# Fitting a helical minibinder to a Pedobacter carboxypeptidase family protein

How do you get helices to hold on to a surface that is part grease and part charge? At this site, β-strands display aliphatic and aromatic side chains right beside arginine and lysine, and a neighbouring loop offers polar backbone. A binder has to cover the nonpolar parts while compensating any polar groups it takes away from water.

Our target is a carboxypeptidase family protein from Pedobacter, or possibly one domain of it: MKKLSIQFLAAVGLMAGLFAFQSAKDGAIQGTVVPAEGASVVMAISGRDTVRAEINTGAFMLSKVKPGTYTVWFKGIAPYKDTSVEAVAVVEGSTTDVGAVKLLQ

We begin with this 81-residue minibinder: VEELIKKLERALEKIEDKVSPKNMKTYNDLRANAEVRKEEAKNANEEEKAEIREDVDFLFMILDRLREAAEEEEKKKKKHQ

Predicted starting complex, target first:
Amino acid sequence: MKKLSIQFLAAVGLMAGLFAFQSAKDGAIQGTVVPAEGASVVMAISGRDTVRAEINTGAFMLSKVKPGTYTVWFKGIAPYKDTSVEAVAVVEGSTTDVGAVKLLQ
Amino acid sequence: VEELIKKLERALEKIEDKVSPKNMKTYNDLRANAEVRKEEAKNANEEEKAEIREDVDFLFMILDRLREAAEEEEKKKKKHQ
């Protein structure tokens, strides 16, 4: 409490400046894979921009994603094939949920 | 890392004329991303190089799927000619 309270007051000042800079510029992508152990890594790609994350127990979250239209690729674990979800729109301040992605063999 | 990225770029160049219109966005994304990874690698420390390598490895997986698509399209053309 003591250290958090002091840091909170200082952080509020700094966050106000960062909010002006960041102004809800980024979004996110989340979802799951079925079966949960069928893919290990996910990457969203749109031109020069890429975000990669590990898939934990079938769930993933791609954070700090610049607005745009992405293809989301899943790296399958044998016998499951690599899979993609196309045309995933990301907008400022929102989390796009791609739902449960069914992996194929 | 830089050598791996050069390998990726050479592979992308080899398939360019075989990429169909429906796969061209994927190809362009790979090309643009490879260029960014190459710039990042120029002065990367060991920890950064490890992260870049993970990204580049994933790009190679996408390239493999693109190659497979191009090969399937080529087979269909020869079969129907």

On the binder's helix 2, D29, A32, N33 and V36 meet the target's I45 to T50 stretch, which includes the loop. On helix 3, F58, M61 and I62 cover the area around target M43 and W73. To either side, binder E51 and D55 form salt bridges with target R52, and binder R65 pairs with target D82.

Each variant is built on, and compared with, the best design so far, which we'll call the template. Every gain, loss and neutral effect here, like every structure, is computed rather than measured.

## D29->Q

We start on helix 2 with D29->Q, and predicted binding is weaker. The aspartate rests against target I45, S46 and G47 and hydrogen-bonds to the G47 backbone. Glutamine, longer and neutral, gives all that up for a hydrogen bond to target T71. Binder N33 picks up a bond to the target's S46 backbone, but binder A32 loses target R48. The grip on the loop seems to be worth more than its replacement.

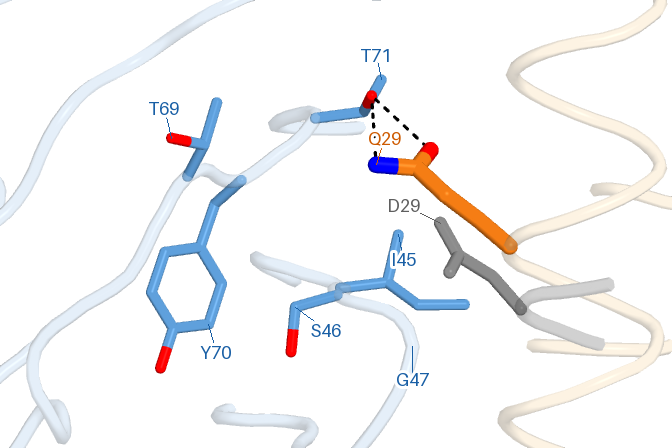
D29->Q, with the old side chain in gray, the new one in orange, and target residues including I45, G47 and T71 in blue. In every panel, a dashed line is a polar contact in that particular model; the text goes by what most predictions agree on, which may be fewer bonds.

## F58->Y

On helix 3, F58->Y scores far below the template. Phenylalanine lies among target V41, V42, M43, W73 and K75. Tyrosine hydrogen-bonds to the target's V41 backbone and reaches R52, but parts from V42 and W73. Why should a hydroxyl cost so much? Perhaps satisfying it draws the ring out of its nonpolar seat.

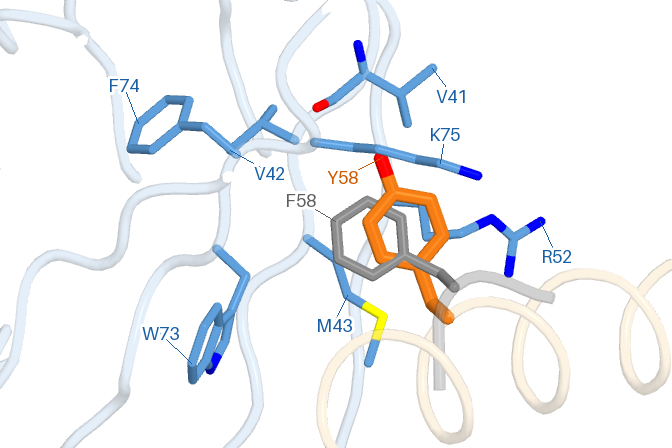
F58->Y among target residues including V41, M43, R52 and W73.

## L30->K

L30->K is predicted to be very harmful. This helix 2 leucine only grazes target I45, and the lysine variant cannot be placed reliably on the target, so we have no new contacts to read. Possibly a charge is poorly tolerated beside that nonpolar surface, or it disturbs the binder's own packing.

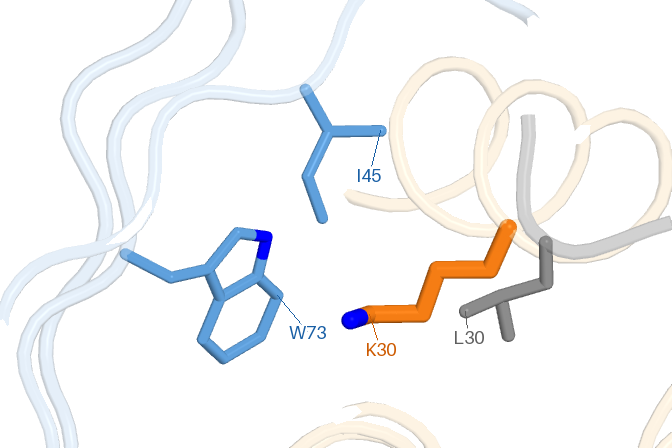
L30->K beside target I45 and W73.

## E54->W

With E54->W on helix 3, predicted affinity is lower. Glutamate lies against target R52. Tryptophan keeps that contact and adds target V41, while binder N33 loses touch with target T50. The extra coverage may not repay the removal of a negative charge next to an arginine.

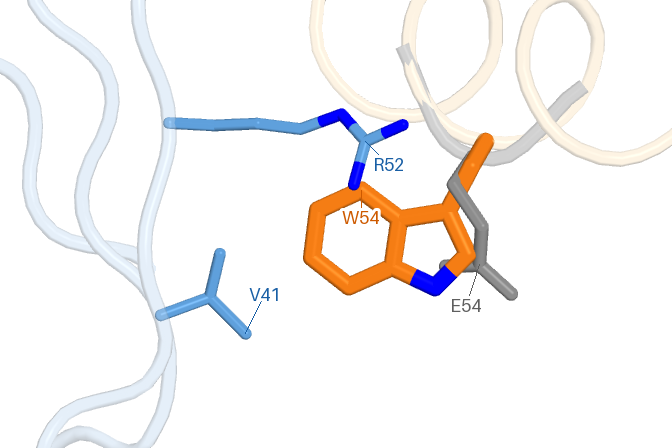
E54->W with target V41 and R52.

## D29->R

Back on helix 2, D29->R scores below the template. Arginine stays against target I45 and S46, and hydrogen-bonds to T71 and the backbones of I45 and T69. Yet the aspartate's bond to target G47 is gone, and binder A32 comes away from target G47 and R48. As with glutamine, a longer side chain appears to find new partners at the loop's expense.

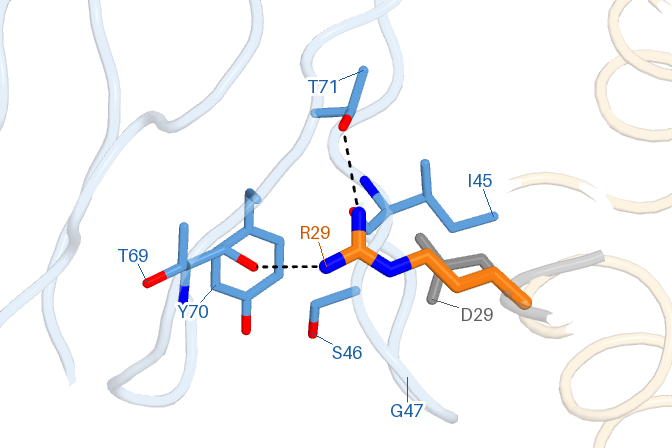
D29->R near target residues including I45, G47, T69 and T71.

## R37->F

Further along helix 2, R37->F is predicted to be helpful, and this variant becomes the template. Arginine only skims target R48 and T50, and phenylalanine just brushes T50. The neighbours shift: binder N33 gains target R48 and loses I45, while binder D29 and A32 ease off target G47. These contacts don't clearly explain the gain, though removing a positive charge near target R48 may relieve some repulsion.

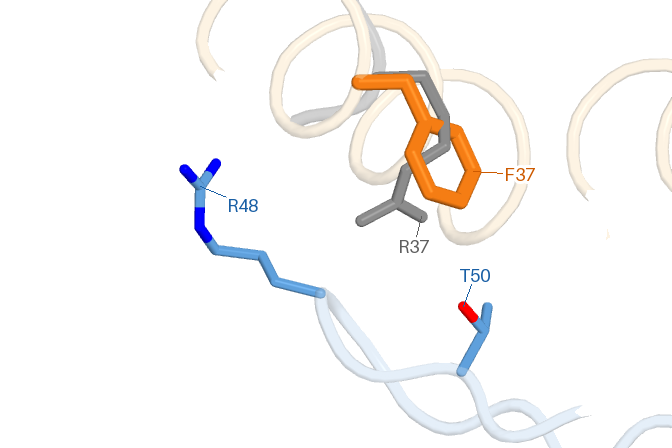
R37->F alongside target R48 and T50.

## D29->L

Predicted binding is much weaker with D29->L. In the template, aspartate touches target I45 and bonds to the G47 backbone. Leucine is similar in length, but its side chain cannot hydrogen-bond, and no dependable binding arrangement emerges. Taken with glutamine and arginine, this suggests that the position needs both a short reach and a hydrogen-bond acceptor.

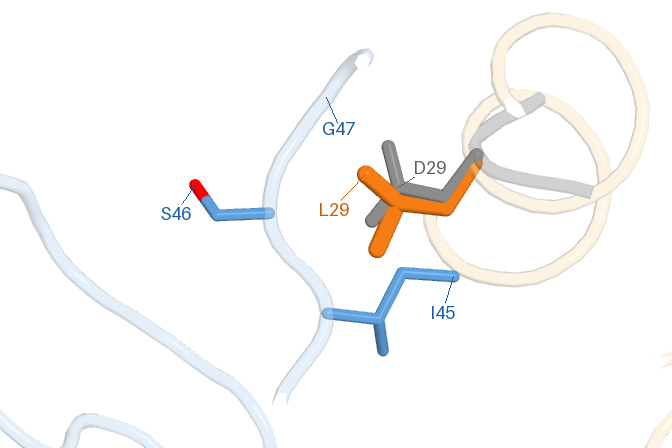
D29->L, overlaid on the template's pose, with target I45, S46 and G47.

## A32->G

A32->G gives higher predicted affinity, so we carry it forward together with F37. Alanine and glycine alike make only glancing contact with target G47 and R48. The change comes next door on helix 2, where binder N33 now hydrogen-bonds to the backbones of target S46 and D49 and lies against D49. Glycine usually costs a helix some stability, but losing the methyl may let the loop settle around the asparagine.

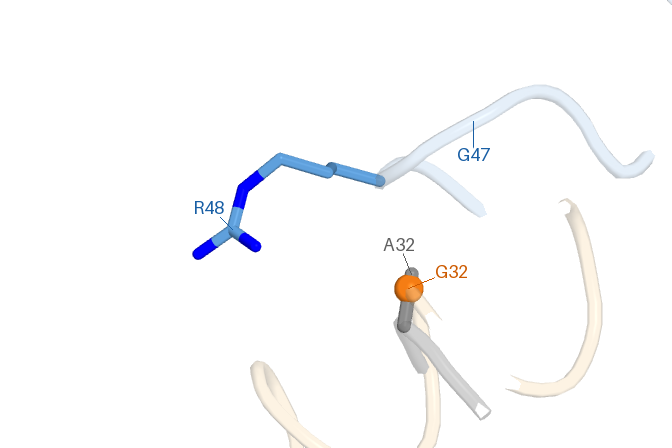
A32->G facing target G47 and R48.

## E46->P

On helix 3, E46->P is predicted to be harmless, and the template stays as it is. Neither residue keeps up any contact with the target. Proline often breaks helices, but it probably sits near enough to the start of this one to be tolerated.

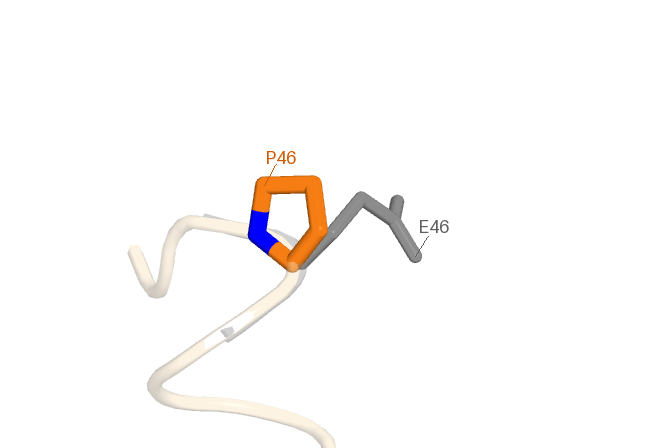
E46->P, with no target residue close enough to show.

## F37->G

F37->G, on helix 2, weakens predicted binding. Phenylalanine's light touch on target T50 disappears, and glycine offers nothing in its place. So removing the original arginine's charge is probably not all that matters here. Having a side chain may also steady the helix or provide a little cover for the target.

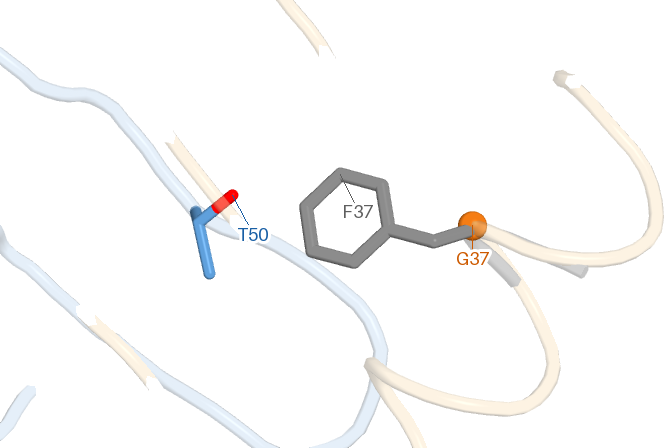
F37->G next to target T50.

## L59->G

For L59->G on helix 3, predicted affinity is far lower. Leucine has only marginal contact with target M43 and I45, and glycine has none that lasts. Across on helix 2, D29 regains packing against target G47, but N33 loses its bond to the target's S46 backbone. The leucine may therefore be a structural support, holding the two helices in position.

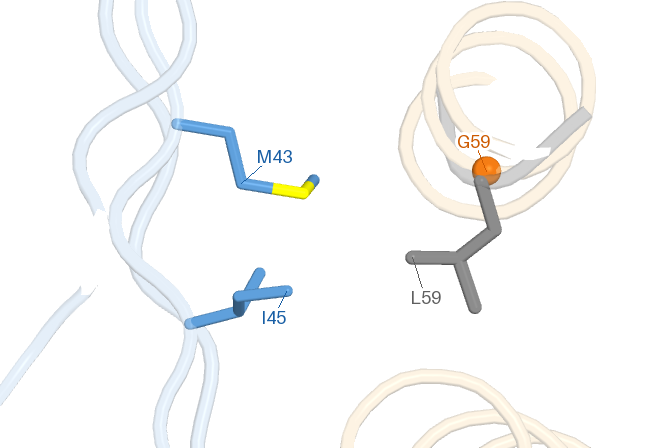
L59->G with target M43 and I45.

## E71->A

E71->A scores about level with the template and is not kept. This position lies late in helix 3, and neither glutamate nor alanine engages the target. Both suit a helix, which may be why the exchange matters so little.

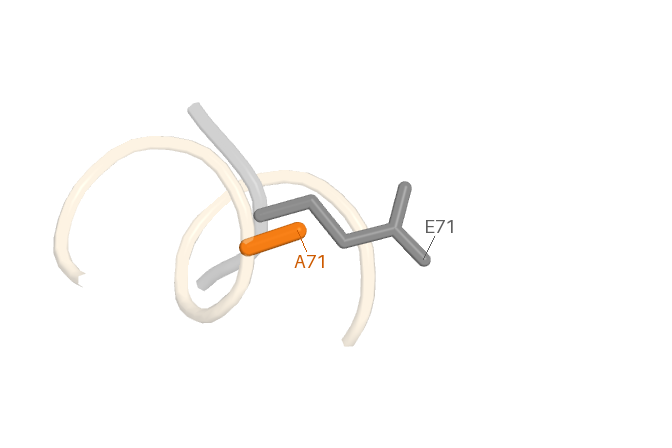
E71->A, with no target residue in range.

## D57->E

With D57->E, predicted binding is essentially unchanged, so aspartate stays. The edit keeps the charge and adds a methylene. Although the position adjoins binder F58 on helix 3, neither acid makes sustained contact with the target, presumably because the helical twist points it elsewhere.

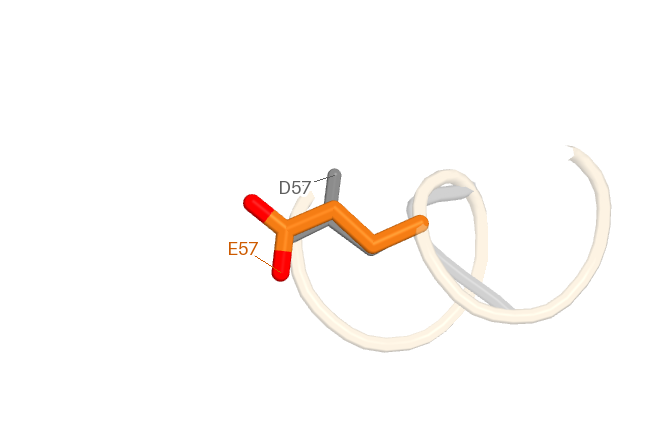
D57->E, with no target residue near enough to draw.

## N28->I

N28->I on helix 2 is predicted to be neutral, and we don't carry it forward. Both side chains just graze target G47. Swapping an amide for a hydrocarbon apparently matters little here, in contrast to the demands on its neighbour, binder D29.

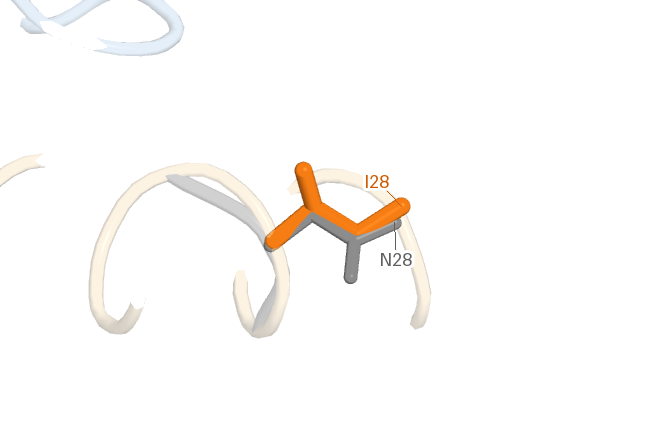
N28->I, shown without target residues.

## L30->I

L30->I leaves predicted affinity about where it was, and the template keeps leucine. Either isomer makes faint contact with target I45. Recall how poorly lysine fares at this spot on helix 2: nonpolar character seems to count for more than exact branching.

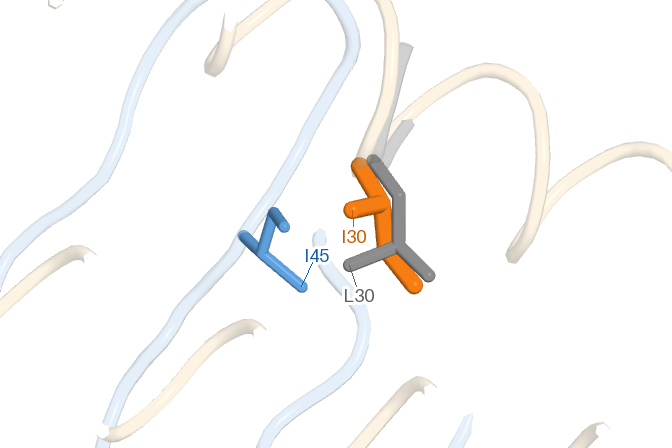
L30->I beside target I45.

## F58->R

F58->R is predicted to be severely harmful. We remove the helix 3 ring that spans target V41, V42, M43, W73 and K75, and the variant has no trustworthy placement. Arginine would bring a positive charge onto a largely nonpolar patch flanked by target R52 and K75. Together with tyrosine, it suggests that this seat favours a wholly nonpolar side chain.

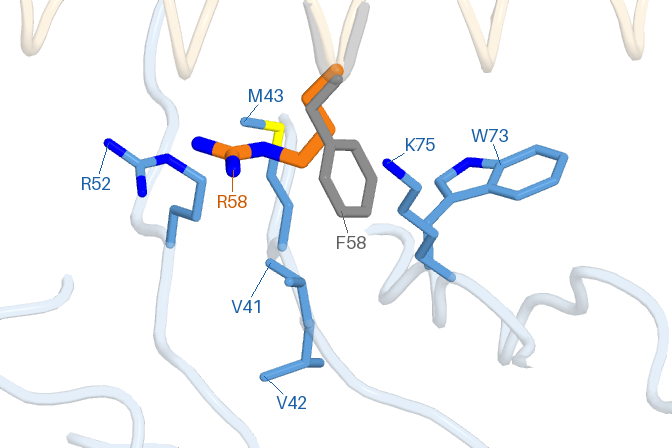
F58->R, superposed on the template's pose, with target residues including M43, R52, W73 and K75.

## E51->N

E51->N on helix 3 scores roughly the same as the template, which retains glutamate. That glutamate has a salt bridge and a backbone hydrogen bond with target R52, whereas asparagine hardly reaches it. You might expect a penalty, and the contacts don't explain its absence. Binder E54 and D55 may already give the arginine enough acidic company.

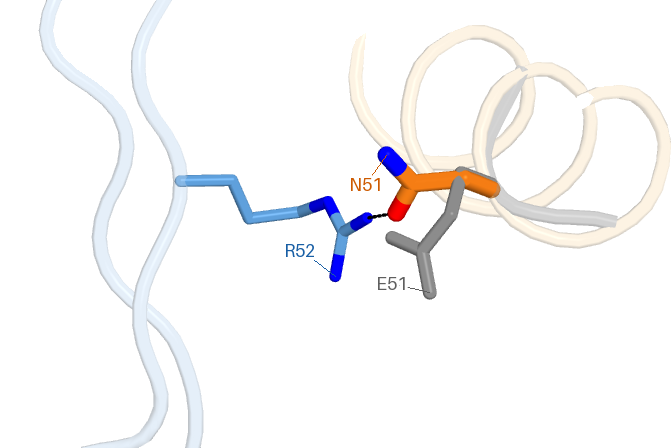
E51->N near target R52.

## R37->F/A32->G

The best design overall carries R37->F/A32->G: VEELIKKLERALEKIEDKVSPKNMKTYNDLRGNAEVFKEEAKNANEEEKAEIREDVDFLFMILDRLREAAEEEEKKKKKHQ

Its predicted binding is far stronger than that of the starting design, and its interface is modelled with confidence.

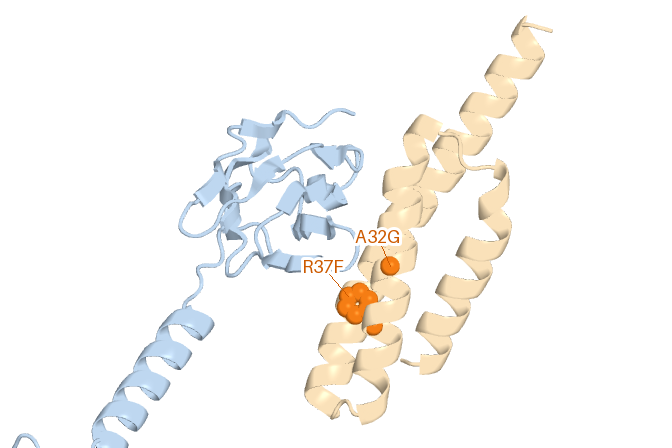
The final complex, with the target in pale blue, the binder in pale orange, and the R37->F/A32->G edits as orange spheres.

So what does this target want? On helix 3, the predictions favour phenylalanine at 58, seated among target V41, M43 and W73, with M61 and I62 extending the cover. Around that centre, binder D55 pairs with target R52 and binder R65 with target D82, though no variant tests those pairs. Glutamate is preferred to tryptophan at binder position 54, while the salt bridge from position 51 looks dispensable.

On helix 2, they favour short polar side chains, D29 and N33, that hydrogen-bond to the target's backbone in and around the loop, with binder V36 resting on target R48. Glycine is preferred to alanine at binder position 32, and phenylalanine to either arginine or glycine at 37.

The predictions also favour keeping nonpolar side chains at binder positions 30 and 59, however little they touch the target. They argue against a long or nonpolar replacement at 29, lysine at 30, a hydroxyl or positive charge at 58, and glycine at 59.